# Mutating a nanobody against a bacterial ferredoxin-type protein

The target was a bacterial 4Fe-4S ferredoxin-type domain-containing protein.

Target sequence: MQLKMPWIDRALCKRELDCKAALNCKKKAFHVQPASMDEPGLAAEFPLIDLEECKRCGDCEKACANHAVKMI

Starting nanobody, numbered sequentially rather than by an antibody scheme: EVQLVESGGGVVQPGGSLRLSCAASGSIRSSDNLAWYRQAPGKQRELVALIVGESHIYSADSVKGRFTISRVNAKDTVYLQMNSLRPEDTALYYCYMERYRRGILYDYWGQGTLVTVSS

Folding the sequences together gives this model.
């Protein structure tokens, strides 16, 4: 079985600027940006995950209250 | 752009099998991520199975061992083989694709195919 990787379930992700998965990632592998550069304060874009920085620890899955981050 | 059209849904008895198909109007790239979601009436849409690129496969615990996602790039088609169906598998099943273009993640959804598991 391959080492599990984090994946964003876009049906569950609420696109929050203060994404808890991103805030709790010690390797800073999650990148969150506002949804519109012309309208700051709107919902964020879906997070992008840098799998080269990610250590596959699973903290992001535990941190997301929406259960949108899955270790697959 | 890409349009996804599901087929193969229907009514089946508990314990039965169905194979869902999803045809993509554009080419499926080897780097695309492909999935099946389902939504039962009054419930939140949930991930059923995912294939990342060509080979990394994930299935939800509720369907693990019973449902298998596969892709045939030459046919631009994604499949969901559903075995040992249960009444709780009754839902509208959606095909889903993720594609990165210049660092931006795009998602594409089909309109769904209905699966009803009933005696």
């Amino acid at each position: 079985m391959q080492l599990k990787m984090p994946w964003i379930d876009r049906a569950l992700c609420k696109r929050e600027l203060d994404c808890k998965a991103a805030l709790n990632c010690k390797k800073k592998a999650f990148h969150v940006q506002p949804a519109s550069m012309d309208e700051p304060g709107l919902a964020a874009e879906f997070p992008l995950i840098d799998l080269e920085e990610c250590k596959r620890c699973g903290d992001c899955e535990k941190a997301c209250a929406n259960h949108a981050v899955k270790m697959i | 752009e890409v349009q996804l059209v599901e087929s193969g849904g229907g009514v089946v008895q508990p314990g039965g099998s169905l194979r869902l198909s999803c045809a993509a109007s554009g080419s499926i790239r080897s780097s695309d991520n492909l999935a099946w979601y389902r939504q039962a009436p009054g419930k939140q849409r949930e991930l059923v199975a995912l294939i990342v690129g060509e080979s990394h496969i994930y299935s939800a615990d509720s369907v693990k061992g019973r449902f298998t996602i596969s892709r045939v790039n030459a046919k631009d088609t994604v499949y969901l083989q559903m075995n040992s169906l249960r009444p709780e598998d009754t839902a509208l099943y959606y095909c889903y694709m993720e594609r990165y273009r210049r660092g931006i993640l795009y998602d594409y959804w089909g309109q769904g195919t209905l699966v009803t598991v009933s005696s």

All structures and binding outcomes described here were predicted by a computational model, and none was measured.

## CDR3 and CDR1 beside target W7, R10 and L48

The first candidate carried three CDR3 mutations, E98W, Y100L and Y106D. In the starting nanobody, E98 lay against target W7 and hydrogen-bonded to it, Y100 rested on target L48, and Y106 had no consistent partner. Predicted affinity was lower, so the starting design remained the incumbent, the best so far and the parent of the next candidate. The variant could not be placed reliably on the target. Replacing a hydrogen-bonding glutamate with bulky tryptophan may have hurt, but the three effects could not be separated.

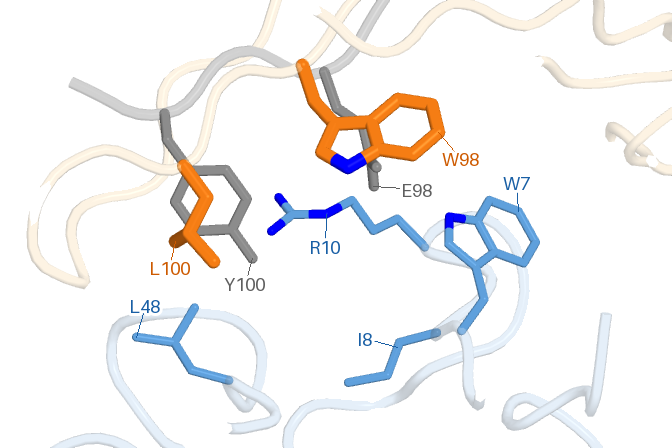
E98W and Y100L near target W7, I8, R10 and L48, with old side chains in gray, new ones in orange and target residues in blue. Throughout, dashed lines are the polar contacts of just the one model drawn; a bond that most other predictions lack is treated as absent in the text.

N33S shortened a CDR1 asparagine that only grazed target W7. Computed binding was essentially unchanged, and the mutation was not kept. The serine settled against target W7, while framework Q44 lost its contact with target L12, so a gain and a loss may have cancelled.

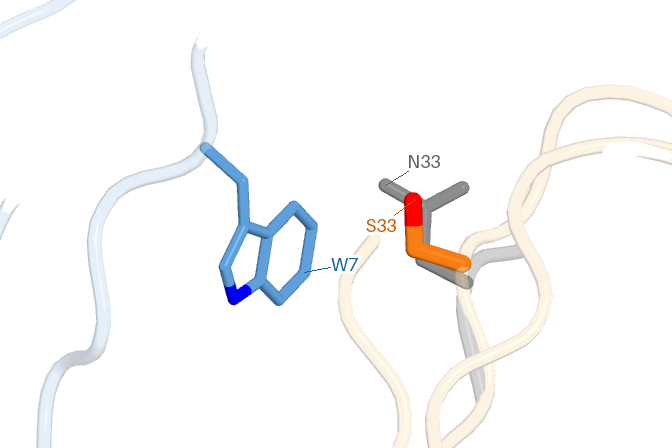
N33S beside target W7.

The next candidate combined Y100I, G103L and Y106N in CDR3. Y100 leaned on target L48, G103 just brushed it, and Y106 made no lasting contact. The candidate ranked about level with the incumbent and was set aside. Both I100 and L103 met target L48, as suits aliphatic side chains, and binder H56 picked up target M5. Extra nonpolar contact did not by itself improve the prediction.

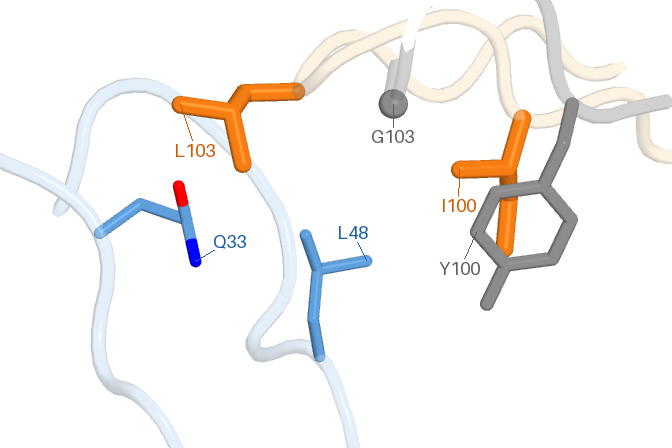
Y100I and G103L with target Q33 and L48.

Y96S, Y106F and D107S also fell in CDR3. Y96 had skimmed target W7 and R10, D107 had skimmed target R10, and Y106 had no regular partner. Predicted affinity held steady, and the incumbent stayed. Neither S96 nor F106 engaged the target consistently, and S107 remained at the fringe of target R10, suggesting that the replaced side chains had contributed little.

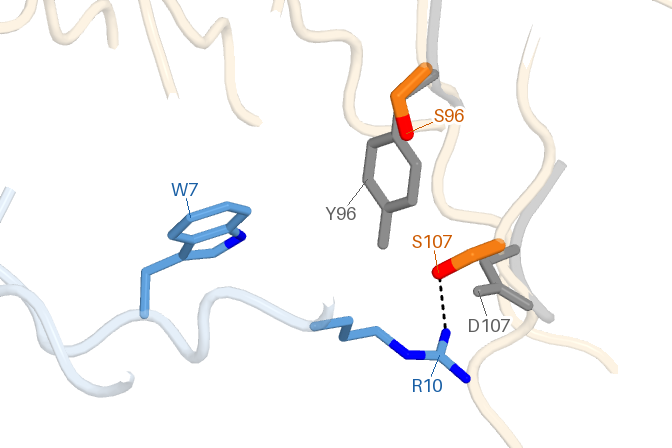
D107S and Y96S near target W7 and R10.

## CDR2 on the target's strands

V52M and Y58D in CDR2 were paired with L105D in CDR3. V52 had contacted target M5, Y58 had covered target K70 and I72, and L105 had lain against target R10. Computed binding went down, and no dependable complex emerged. Aspartates near lysine and arginine might look attractive, but those long basic side chains also offer hydrocarbon surface. Losing the packing against it was one possible cost, and crowding from the methionine was another.

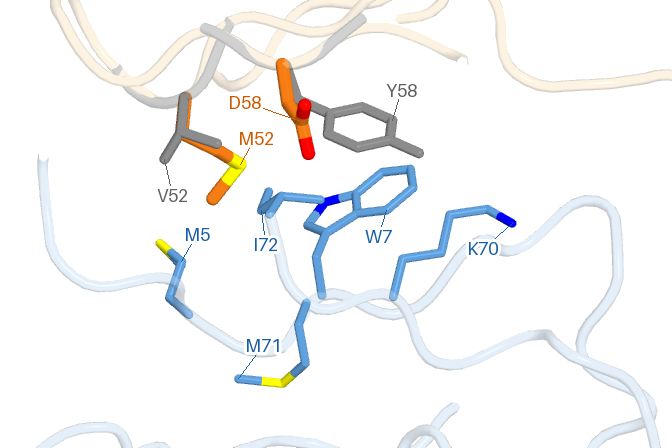
V52M and Y58D, overlaid on the earlier design's pose, with target M5, W7, K70, M71 and I72.

Another candidate joined N33D in CDR1 to L50Q and H56W in CDR2. N33 had lightly touched target W7, and L50 had bridged target W7 and I72. H56 had rested on target I72, hydrogen-bonding to its backbone and to target Q2. This candidate ranked worse. Its binding geometry was uncertain, though a polar glutamine would plausibly fit poorly between two hydrophobic target residues.

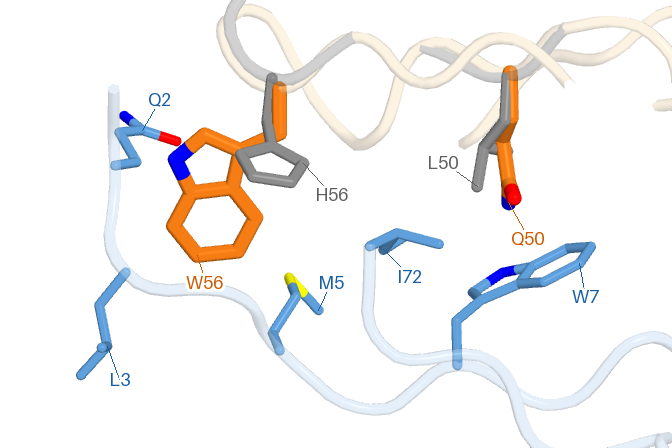
H56W and L50Q, superimposed on the earlier design's pose, with target Q2, L3, M5, W7 and I72.

L50F changed only the leucine spanning target W7 and I72. Predicted affinity decreased, leaving the starting design in place. There was no trustworthy pose to inspect, but since phenylalanine is also hydrophobic, the likelier problem was the size or shape of its rigid ring.

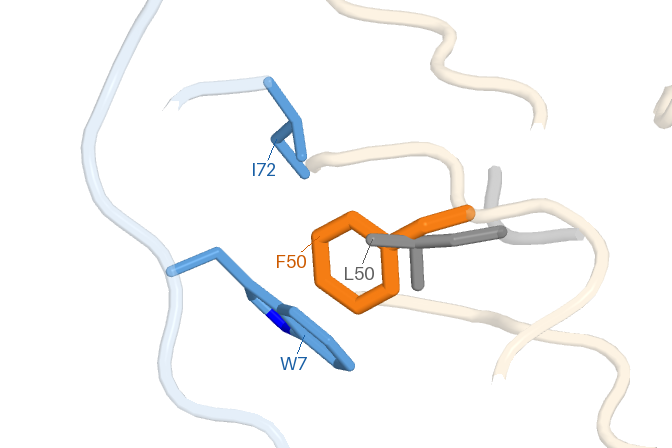
L50F next to target W7 and I72.

## Around target R10 and W7

D107Q replaced a CDR3 aspartate that had made only glancing contact with target R10. Predicted affinity increased, and this candidate became the incumbent. Q107 lay against target R10, and binder H56 gained contact with target M5. Because serine at 107 had stayed marginal in an earlier combination, glutamine's longer reach probably mattered more than removal of the charge.

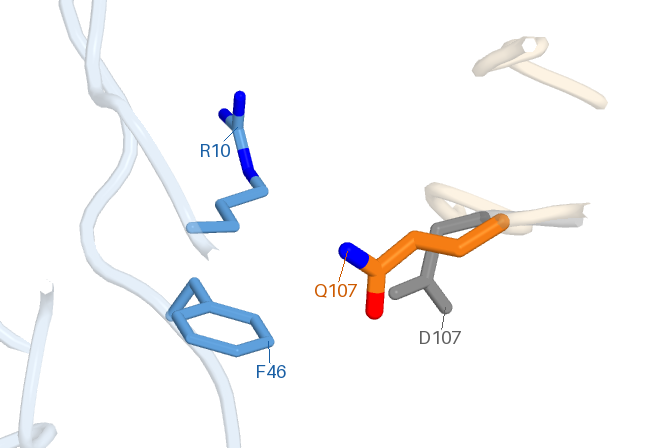
D107Q with target R10 and F46.

With Q107 carried forward, the next mutations were L50M, Y96Q and E98G. L50 had sat on target W7 and I72, and Y96 had brushed target W7 and R10. In this incumbent, E98 formed a salt bridge with target R10 as well as its hydrogen bond to target W7. Computed binding went down sharply, with no credible placement of the nanobody. Glycine could supply neither of the glutamate's side-chain interactions, although the other mutations may have shared the blame.

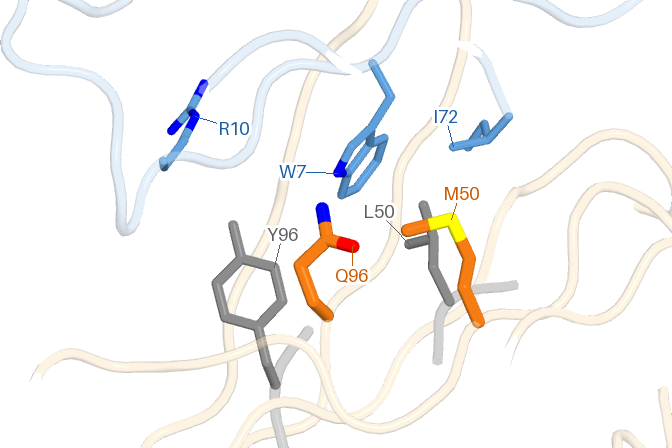
L50M and Y96Q among target W7, R10 and I72.

H56V, Y58M and E98I altered CDR2 and CDR3 together. H56 had engaged target Q2, M5 and I72, Y58 had lain over target K70 and I72, and E98 had bonded to target W7 and R10. The candidate ranked far worse. Its contacts could not be assigned, but each mutation removed a side chain capable of hydrogen bonding, and the salt-bridging glutamate was again among them.

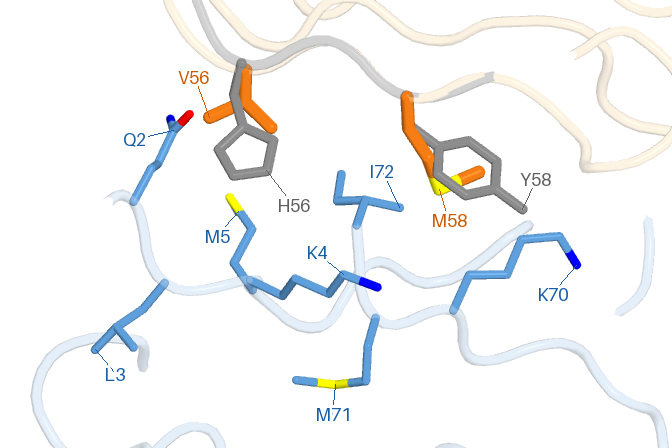
H56V and Y58M, laid onto the earlier design's pose, with target Q2 to M5 and K70 to I72.

E98Y changed that glutamate alone, the partner of target W7 and R10. Predicted affinity was much lower. No reliable structure showed why, but this time the loss belonged to one position. A carboxylate can accept a hydrogen bond from tryptophan while pairing with arginine, a double role that a large, neutral tyrosine probably could not fill.

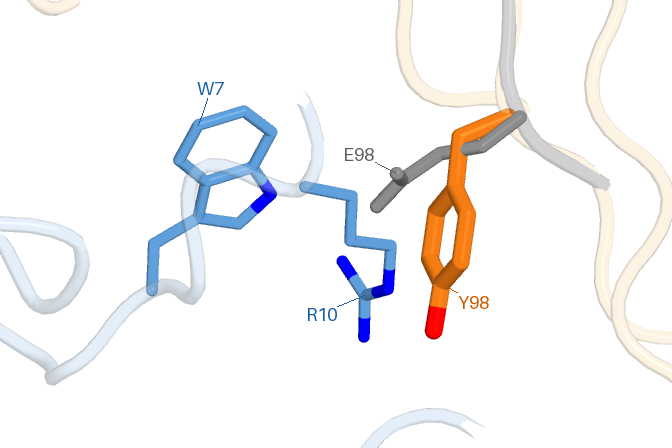
E98Y, overlaid on the earlier design's pose, beside target W7 and R10.

## The surface around target I72

Y58W enlarged the CDR2 aromatic residue resting on target K70 and I72. Computed binding stayed about the same, and tyrosine was retained. Tryptophan met the same target residues, suggesting that a broad ring served here and that the tyrosine hydroxyl was dispensable.

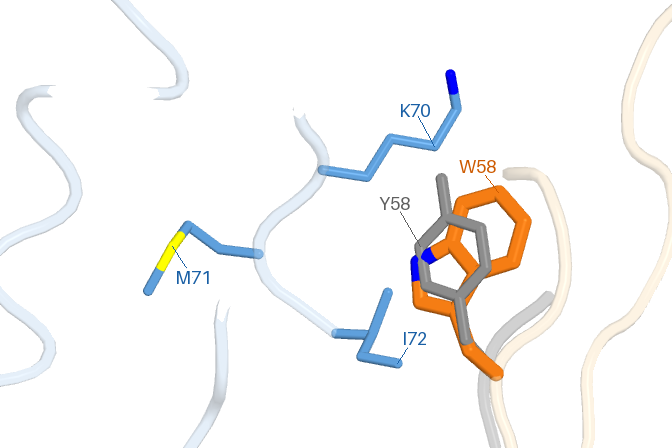
Y58W with target K70, M71 and I72.

H56I replaced the CDR2 histidine that touched target Q2, M5 and I72 and hydrogen-bonded to that glutamine and to the isoleucine's backbone. Predicted affinity showed no clear change, so the incumbent stood. I56 kept nonpolar contact with target M5 and I72 without the hydrogen bonds. Elsewhere, binder V52 lost target M5 and binder W109 gained target A11. The histidine's hydrogen bonds were apparently replaceable, perhaps because hydrophobic contact made up for them.

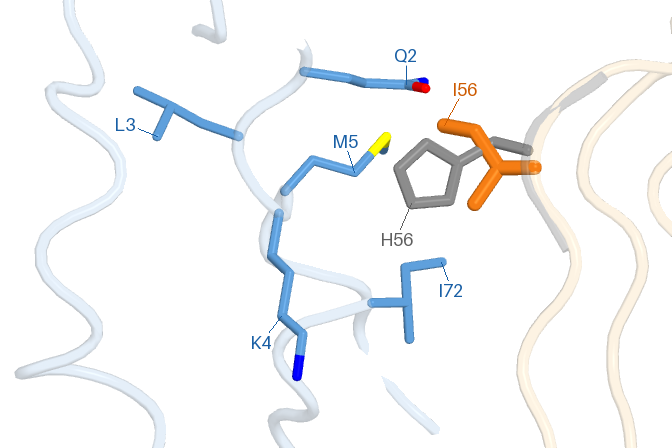
H56I near target Q2, L3, K4, M5 and I72.

L50I, Y58N and Y100R came next. L50 had contacted target W7 and I72, Y58 target K70 and I72, and Y100 target L48. The combination ranked worse, and its pose was unresolved. Any of the three could have contributed: isoleucine branches closer to the backbone than leucine, asparagine lacks a ring, and arginine brought positive charge near target R10.

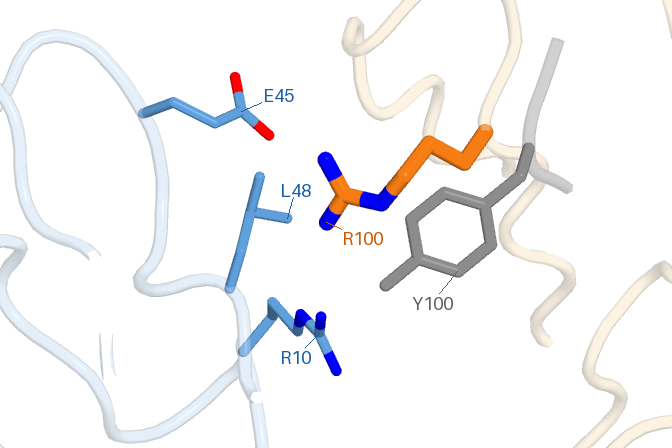
Y100R with target R10, E45 and L48.

In the following candidate, L50M and Y58F accompanied L105K. The two CDR2 residues had together covered target W7, K70 and I72, while L105 had leaned on target R10. Predicted affinity decreased steeply, and the model gave no settled arrangement. Lysine may have been repelled by target R10, and methionine may have fitted less well than leucine. Y58F seemed a weaker suspect, since another aromatic residue had been tolerated there.

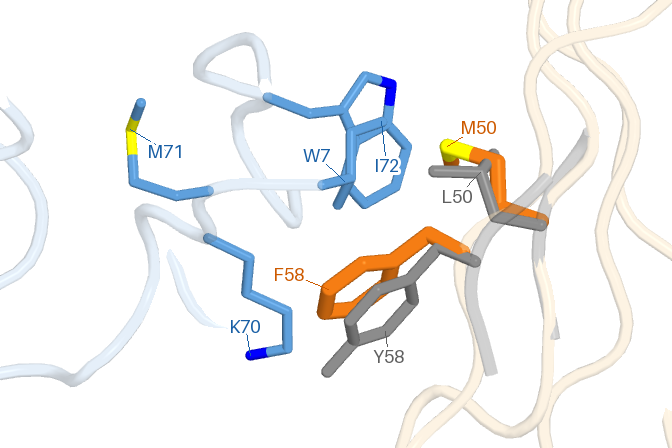
Y58F and L50M, superimposed on the earlier design's pose, with target W7, K70, M71 and I72.

L50F was then tried in the Q107 background, where the leucine still lay across target W7 and I72. Computed binding went far down relative to this incumbent. The complex was again ill-defined, but losses in both backgrounds supported the inference that this spot could not comfortably hold a phenyl ring.

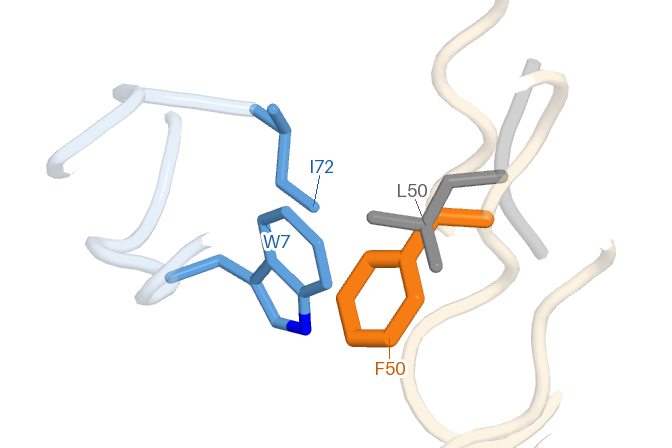
L50F alongside target W7 and I72.

## The loops facing target M5, W7 and L48

N33S, G53L and G103W placed one mutation in each CDR. N33 had only skimmed target W7, and neither glycine had a consistent target contact in the incumbent. Predicted affinity was much higher, and all three were carried forward with Q107.

S33 lay against target W7 and hydrogen-bonded to it, while L53 grazed target M5 and W103 grazed target L48. Binder L47 gained target D9, binder V52 gained target I72, and binder H56 moved its backbone-directed hydrogen bond from target I72 to target L3. These scattered changes suggested that the whole interface had seated more snugly. N33S alone had made no difference in the starting design, and no single mutation could take the credit.

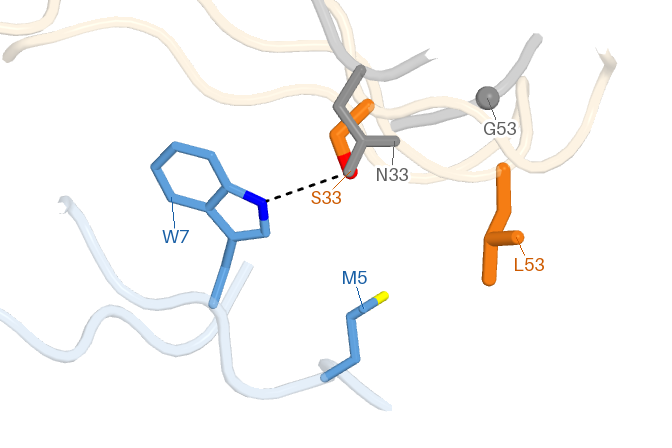
N33S and G53L with target M5 and W7.

Y100E put an acid in place of the CDR3 tyrosine, which now hydrogen-bonded to target R10 as well as resting on target L48. The candidate ranked better and became the incumbent. E100 kept the contact with target L48 but not the hydrogen bond, and binder W103 gained target H31. Negative charge near target R10 may have helped, though no salt bridge from E100 appeared and the contacts did not fully explain the gain.

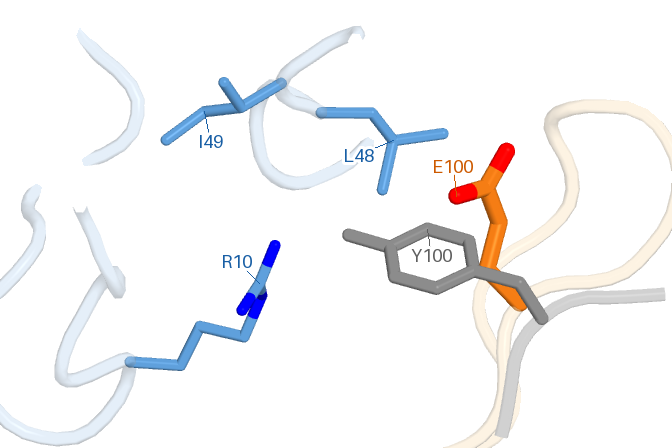
Y100E near target R10, L48 and I49.

L105W enlarged a CDR3 leucine that by then nestled among target R10, F46 and L48. Computed binding went down, and leucine was kept. Tryptophan still reached target R10 and F46 but lost target L48. Farther away, binder S33 lost both its hydrogen bond and its packing with target W7, and binder L47 lost target D9, as though the larger ring had nudged the nanobody out of position.

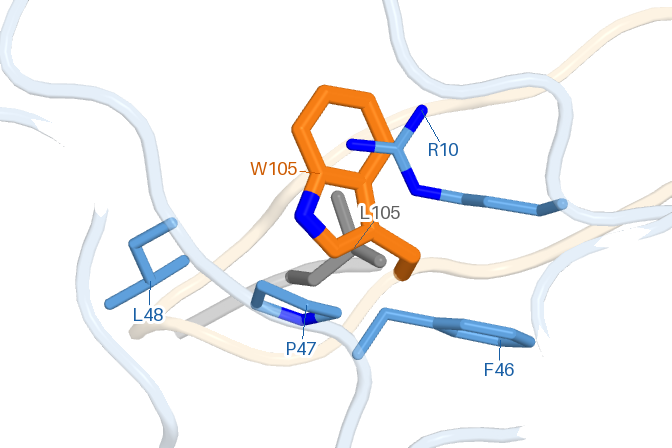
L105W among target R10, F46, P47 and L48.

## The interface as a whole

The best design carried N33S, G53L, Y100E, G103W and D107Q. Its predicted affinity was far higher than that of the starting nanobody, and its interface was modelled with confidence.

Final sequence: EVQLVESGGGVVQPGGSLRLSCAASGSIRSSDSLAWYRQAPGKQRELVALIVLESHIYSADSVKGRFTISRVNAKDTVYLQMNSLRPEDTALYYCYMERERRWILYQYWGQGTLVTVSS

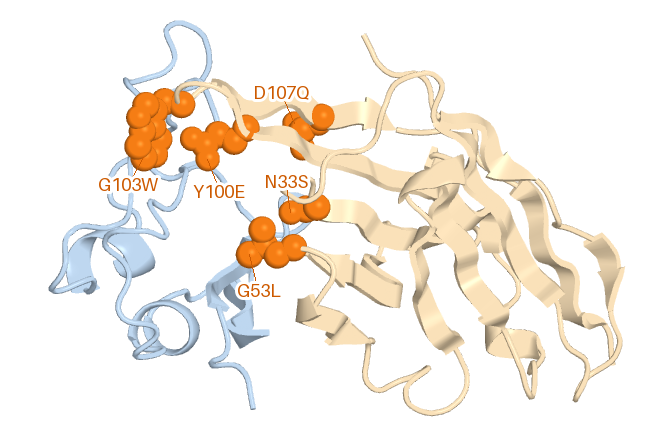
The whole final complex, with the target in pale blue, the binder in pale orange and side chains that differ from the start as orange spheres.

The predictions favored a binder that covered the target's strand residues M5, W7, K70 and I72 with well-fitted nonpolar side chains. That meant leucine at binder position 50, supported by V52 and L53, and an aromatic ring at 58, either tyrosine or tryptophan. Position 56 accepted histidine or isoleucine. Polar contacts bordered this patch, with the small S33 hydrogen-bonded to target W7 and framework Y37, which was never varied, to target D9.

On the target's loops, the predictions favored glutamate at binder position 98, salt-bridged to target R10, and leucine at 105, against target R10, F46 and L48. Glutamate at 100 and glutamine at 107 each raised predicted affinity as single mutations, with Q107 lying on target F46 in the final model. Binder W103 extended the interface over target H31, L48 and D50, although its contribution was never isolated.

The clearest things to avoid were the aromatic replacements L50F, E98Y and L105W, each of which lowered predicted affinity alone. Removing the ring at binder position 58 or adding positive charge at 100 or 105 also looked unfavorable, but was tested only in combinations. Overall, the predictions favored preserving L50, E98 and L105 while adjusting the loop positions around them.